# Tuning a minibinder against an HTH hxlR-type domain-containing protein

The starting design is a 65-residue minibinder with no reliably predicted position on its target, an HTH hxlR-type domain-containing protein. Nothing here is measured: all structures and outcomes are computed.

Target sequence: MADHGEAICRQVDDGMTRVFELFGKRWTGLIVATLMPGPVHFADLRRAIPGISERMLSDRLMELASTGLLIREVDAGPPLRVSYRLTEAGLALESALKELGRWAETYLADGGQCPDRFRK

Starting design: PSVSDDELIELMREFIKVMLKKNGIPVGDDDTLDDYVDLLWMAFRDYPDKDALARLLKKVIEENQ

Predicted starting complex, target first:
């Protein structure tokens, strides 16, 4: 009888690996969260994410568009405006992000969150 | 030598300002310039000879001031 159990395997699920590769890149989470309520012009996105340079925002948005999470839209104007919106795939992240937000509100303390943990 | 991406983006910003002014199009505010730069950077960020692109932008800026 063939019950040759292979050893217990401690593998991270492939889907979870892809999730952390996506959200482990700087700015990705803030960009997606900023776009959840609806389309945003590029300049307004830049303003909503303090510290991001124009180049970094443009590059990150292009990367996210190439993965199918958001779409770039151009209104020729005048004046010319560029806006970004989440696709159906990007909007599907909303429930997961809301659950993470609720978890954080419950477990990561009033007044602040910090991986090194320090309350404020 | 080689032009950095940040230097190229600043050249693109100046190019846009010059061309809008020369065509009588109000620049509006910095938000509109940011949107133009996003569009132009997306089109050219992978251009293989960025030094040549920078020289072209500088030439057009000079010729239209």
């Amino acid at each position: 009888m063939a019950d040759h159990g292979e050893a217990i395997c401690r593998q991270v699920d492939d889907g979870m690996t892809r999730v952390f590769e996506l959200f482990g890149k700087r700015w990705t989470g803030l960009i997606v969260a900023t776009l959840m309520p609806g389309p945003v012009h590029f300049a307004d996105l830049r303003r909503a994410i303090p510290g991001i340079s124009e180049r970094m925002l443009s590059d990150r948005l292009m990367e996210l568009a190439s993965t199918g999470l958001l779409i770039r839209e151009v209104d020729a104007g005048p004046p010319l405006r560029v806006s970004y919106r989440l696709t159906e795939a990007g909007l599907a992240l909303e429930s997961a992000l809301k659950e993470l937000g609720r978890w954080a509100e419950t477990y990561l303390a009033d007044g602040g969150q910090c991986p090194d943990r320090f309350r404020k | 030598p080689s032009v950095s991406d940040d230097e190229l983006i600043e050249l693109m910003r100046e190019f846009i300002k010059v061309m809008l002014k020369k065509n009588g199009i109000p620049v509006g505010d910095d938000d509109t310039l940011d949107d133009y730069v996003d569009l132009l950077w997306m089109a050219f960020r992978d251009y293989p000879d960025k030094d040549a692109l920078a020289r072209l932008l500088k030439k057009v800026i000079e010729e239209n001031q």

Each step mutates the current lead, the best design so far, and is judged against it. Residues belong to the binder unless labelled as the target's.

## Step 1: Y36L+M42R

The predicted consequence of Y36L+M42R is weakened binding. In helix 2, an aromatic ring gives way to a smaller aliphatic group, and a nonpolar side chain to a charged one. Neither design docks convincingly, so contacts cannot explain the loss.

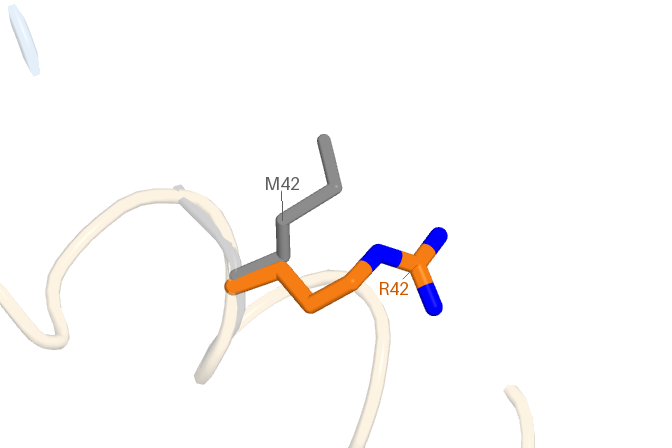
M42R, with the old binder laid onto the new pose, the old side chain gray and the new one orange; target residues, blue in close-ups, are too distant to draw here. Dashes in these pictures mark polar contacts in a single prediction; only those that persist from model to model count as bonds in the text.

## Step 2: D34E

The modelled affinity of the D34E variant, set against the current lead, comes out behind. This helix 2 mutation keeps the negative charge and adds one methylene group. With the pose unsettled, the cause is unclear.

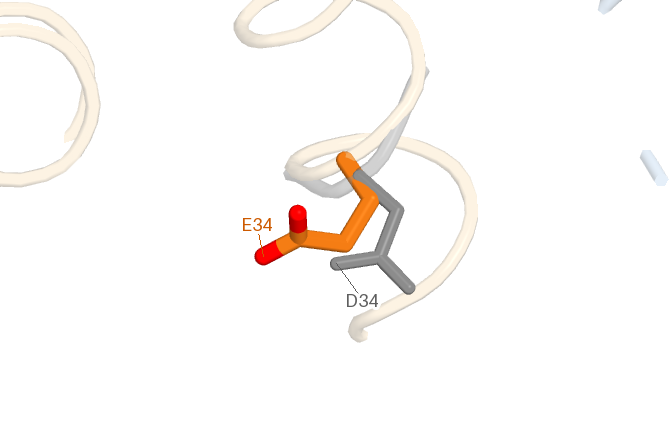
D34E, with the old binder laid onto the new pose and no target residue near enough to draw.

## Step 3: R13E

Carrying R13E, the binder is predicted to underperform the current lead. The mutation reverses a charge on helix 1, but there is no dependable interface in which to interpret it.

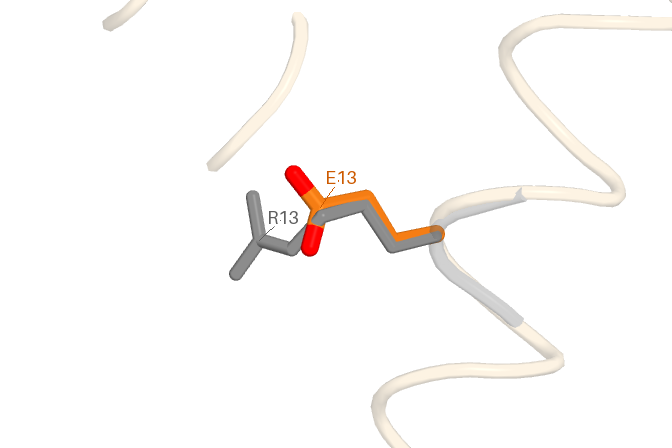
R13E, with the old binder overlaid on the new pose and no target residue in drawing range.

## Step 4: D35M+L39Y

Swap in D35M+L39Y and the design ends up a weaker binder in the prediction. Helix 2 loses a carboxylate and gains an aromatic ring. Placement remains uncertain, and the two effects cannot be separated.

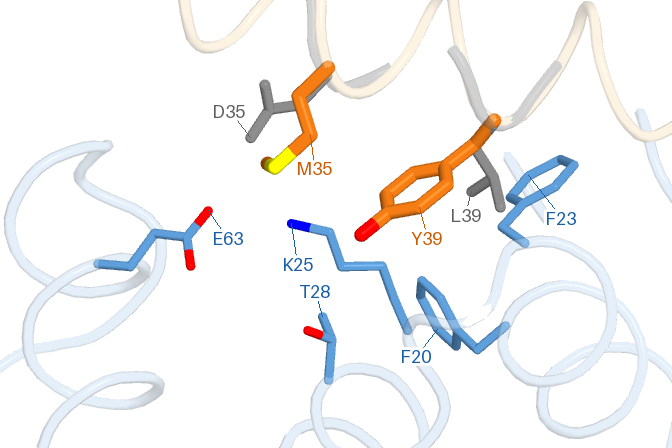
D35M+L39Y, with the old binder laid onto the new pose, beside target Phe20, Phe23, Lys25, Thr28 and Glu63.

## Step 5: R13K+D34E

R13K+D34E results in weaker computed binding. Both mutations conserve charge while altering shape, and again no trustworthy contacts explain the result. The starting design remains the current lead.

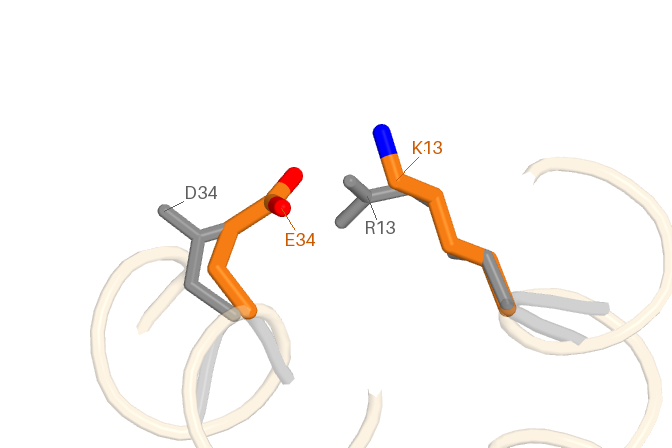
R13K+D34E, with the old binder overlaid on the new pose and no target residue close enough to show.

## Step 6: I9F

Set against the current lead, the I9F variant comes out far ahead in predicted affinity. The binder now takes a well-defined pose, with Phe9 on helix 1 resting against target Glu54 and Arg55. Although charged at their tips, these side chains have nonpolar stems, which a flat ring probably covers better than branched isoleucine does. I9F is carried forward.

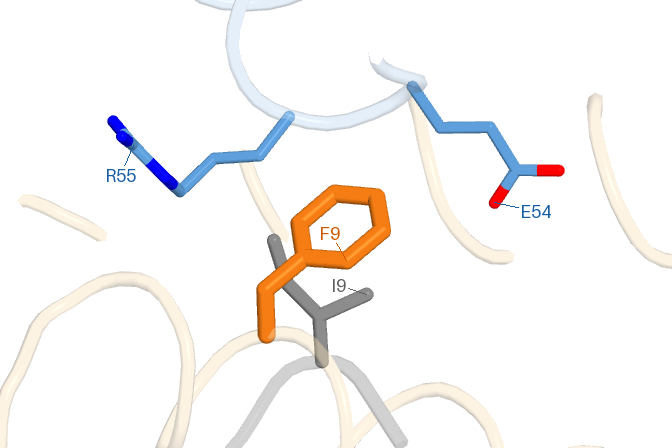
I9F beside target Glu54 and Arg55.

## Step 7: L39Q

The binder carrying L39Q falls far short of the current lead in modelled binding. Leu39, on helix 2, nestles against target Val74 and Leu80; with glutamine, the pose becomes uncertain. A polar amide is likely a poor partner for this hydrophobic patch.

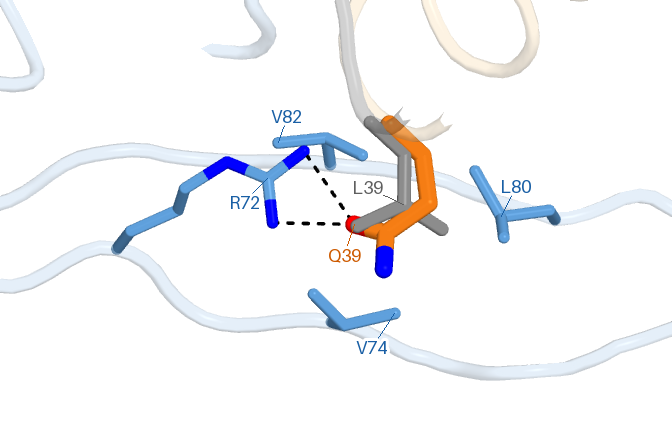
L39Q with target Arg72, Val74, Leu80 and Val82.

## Step 8: D34E

Introduce D34E, now alongside Phe9, and the design is predicted to bind more strongly. Asp34 touches target Phe42 and lies near the like-charged target Glu54. Glu34 keeps both neighbours, packs against target Arg46 and Glu54 as well, and forms a salt bridge with that arginine, presumably thanks to its longer reach.

The same mutation loses in step 2, suggesting that reach helps only once the binder is seated. D34E joins I9F in the current lead.

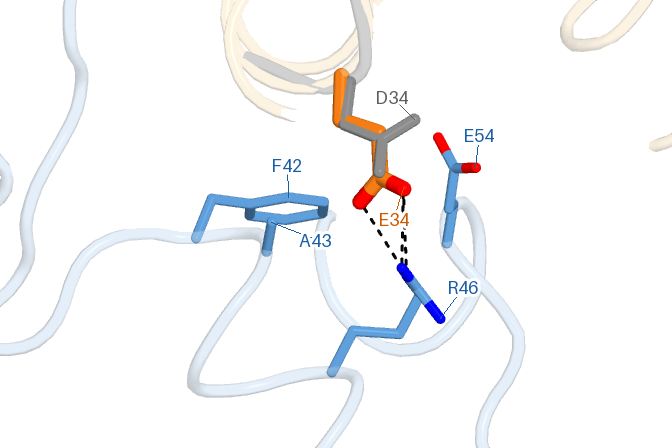
D34E among target Phe42, Ala43, Arg46 and Glu54.

## Step 9: F9R

The expected consequence of F9R is greatly weakened binding. The ring lying on target Glu54 and Arg55 is gone, and so is the defined pose. Arginine could in principle pair with the glutamate, but lost packing and repulsion from target Arg55 may outweigh that.

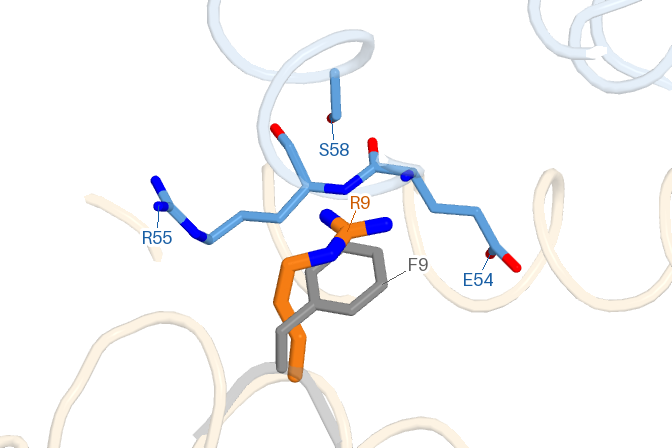
F9R, laid onto the earlier design's pose, with target Glu54, Arg55 and Ser58.

## Step 10: D31W

The computed affinity of the D31W variant comes out far behind the current lead's. Asp31, on helix 2, contacts target Ala43 and forms a salt bridge with target Arg47, despite the nearby negative charge of target Asp44. With tryptophan, no clear pose emerges. The missing charge, the added bulk or both could be responsible.

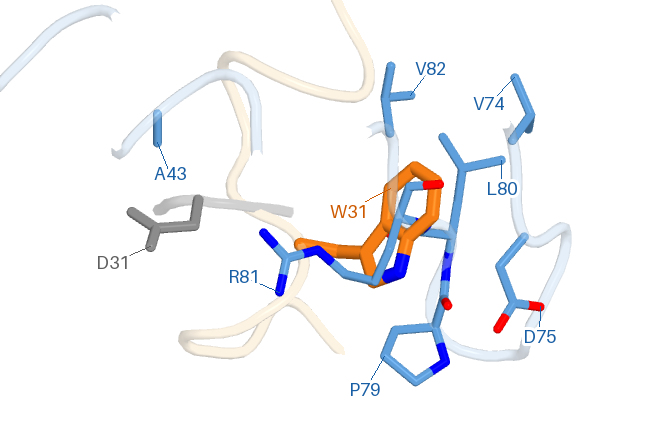
D31W, laid onto the earlier design's pose, with target residues including Ala43, Val74, Leu80 and Arg81.

## Step 11: E34R

With E34R, the binder underperforms the current lead in predicted binding. Arg34 still contacts target Phe42, but trades the salt bridge to target Arg46 for one to target Glu54 and sits near the like-charged target Arg47. Asp35 also gains a hydrogen bond to the backbone of target Ala43. Even so, an acid seems better suited to this spot beside two target arginines.

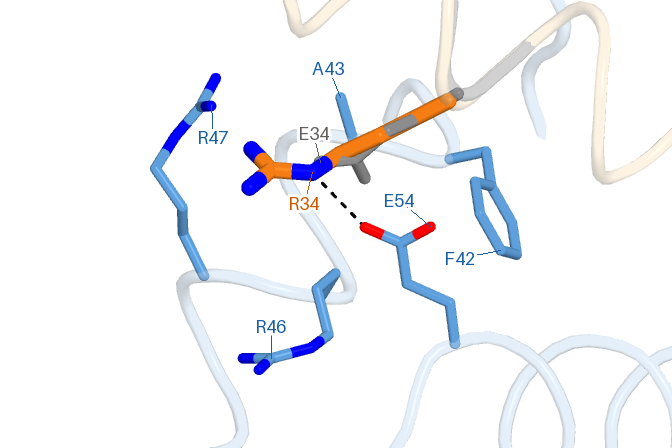
E34R among target Phe42, Ala43, Arg46, Arg47 and Glu54.

## Step 12: F9Y+D38S

Swap in F9Y+D38S and the design becomes a stronger binder in the model. Tyr9 retains the packing on target Glu54 and Arg55 and adds a hydrogen bond to target Ser58. On helix 2, Ser38 keeps the aspartate's contact with target Phe42 and hydrogen bond to target Ser58, but gives up one to target Tyr84. Elsewhere, Met42 gains contact with target Ser58, while Glu34 stops packing against target Arg46 but keeps the salt bridge.

The new hydrogen bond may help, as may removing a charge from the interface; neither mutation is tested alone. Both are carried forward.

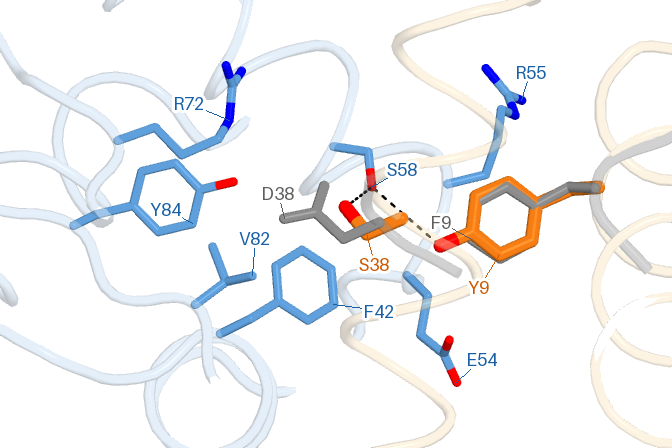
F9Y+D38S with target residues including Phe42, Glu54, Arg55, Ser58 and Tyr84.

## Step 13: T32I+D35V

T32I+D35V sharply weakens predicted binding. On helix 2, Ile32 packs against target Leu80, which threonine only grazes. Asp35, however, lies along target Leu80, Arg81 and Val82, with a salt bridge to the arginine and a hydrogen bond to the valine's backbone. Val35 makes neither bond and hardly reaches the target.

The binder shifts, Asp31 loses its hold on target Ala43 and Arg47, and Glu10 approaches the like-charged target Glu54. Losing Asp35 is a plausible cause, though the pair does not isolate it.

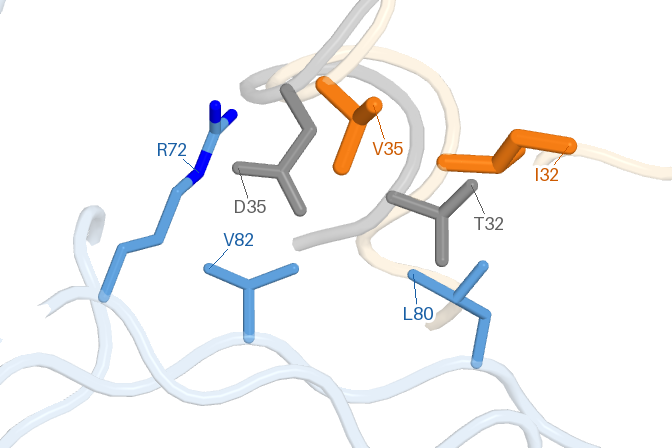
T32I+D35V, with the old binder laid onto the new pose, beside target Arg72, Leu80 and Val82.

## Step 14: E34D

Against the current lead, the E34D variant comes out far behind in modelled affinity. Asp34 still touches target Phe42 and Glu54, but the salt bridge to target Arg46 disappears, as does the hydrogen bond from Ser38 to target Ser58. As in step 8, length appears to matter along with charge.

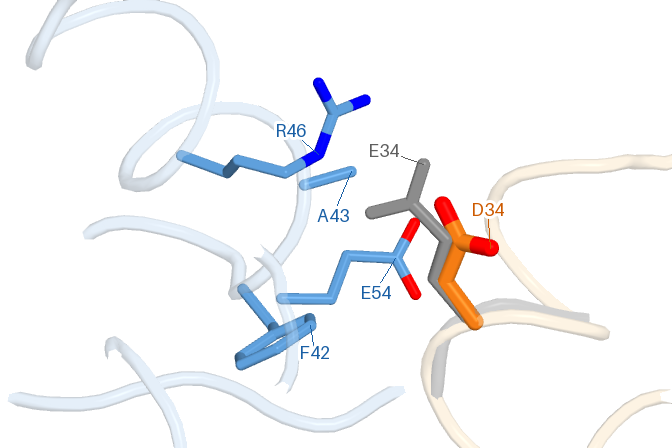
E34D with target Phe42, Ala43, Arg46 and Glu54.

## Step 15: Y9H

The binder carrying Y9H is predicted to underperform the current lead by a wide margin. Tyr9 covers target Glu54 and Arg55 and bonds to target Ser58, whereas histidine leaves the pose unresolved. A smaller, more polar ring apparently cannot stand in for tyrosine or phenylalanine.

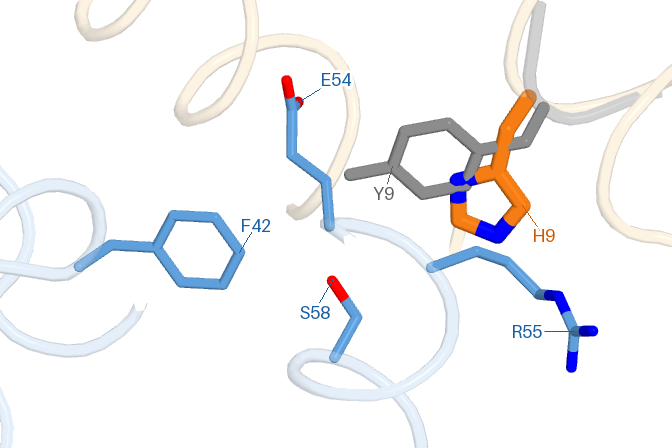
Y9H, laid onto the earlier design's pose, with target Phe42, Glu54, Arg55 and Ser58.

## Step 16: Y9F+L39Y

Swap in Y9F+L39Y and the design is expected to bind about as well as the current lead. Phe9 preserves the ring packing but loses the hydrogen bond to target Ser58. Tyr39 keeps contact with target Val74 and Leu80 and exchanges target Val82 for target Arg72. Thr32 and Tyr36 gain packing on target Pro79, and Tyr36 hydrogen-bonds to the backbone of target Leu80.

Gains and losses may cancel, or both mutations may be nearly neutral. Neither is carried forward.

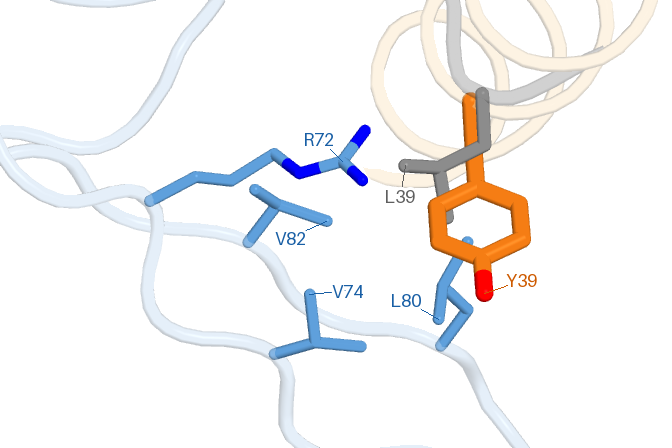
L39Y with target Arg72, Val74, Leu80 and Val82.

## I9Y+D34E+D38S and what the target wants

The best design overall comes from step 12 and differs from the start by I9Y+D34E+D38S. It has a confidently modelled interface and far stronger predicted binding.

Final design: PSVSDDELYELMREFIKVMLKKNGIPVGDDDTLEDYVSLLWMAFRDYPDKDALARLLKKVIEENQ

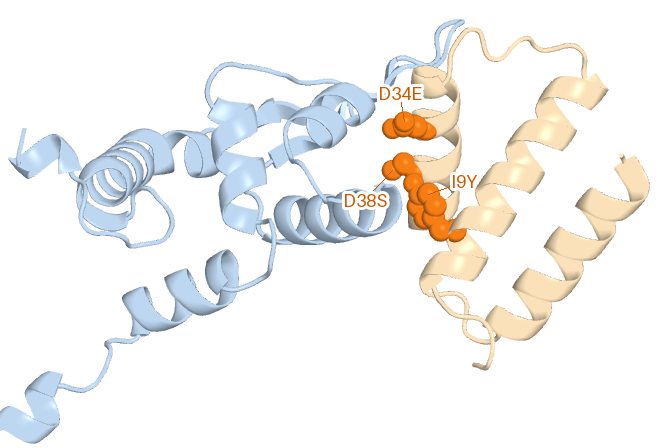
The final complex, with the target pale blue, the binder pale orange and the side chains of I9Y+D34E+D38S as orange spheres.

On helix 1, the predictions favor tyrosine or phenylalanine at position 9, lying across target Glu54 and Arg55. Around it, Asp6 pairs with target Arg55 and Arg13 with target Glu54.

On helix 2, they favor acids that reach arginines: Asp31 for target Arg47, Glu34 for target Arg46 and Asp35 for target Arg81. Position 39 suits a largely hydrophobic side chain against target Val74 and Leu80, and serine at 38 does well together with Tyr9. Trp41, Met42 and the loop residue Arg45 extend the interface around target Asp59 and Met62, although no step tests them individually.

The predictions disfavor isoleucine, arginine or histidine at 9, tryptophan at 31, a shorter or positive side chain at 34 once the binder is seated, glutamine at 39, and the paired mutations that replace Asp35 with a nonpolar residue.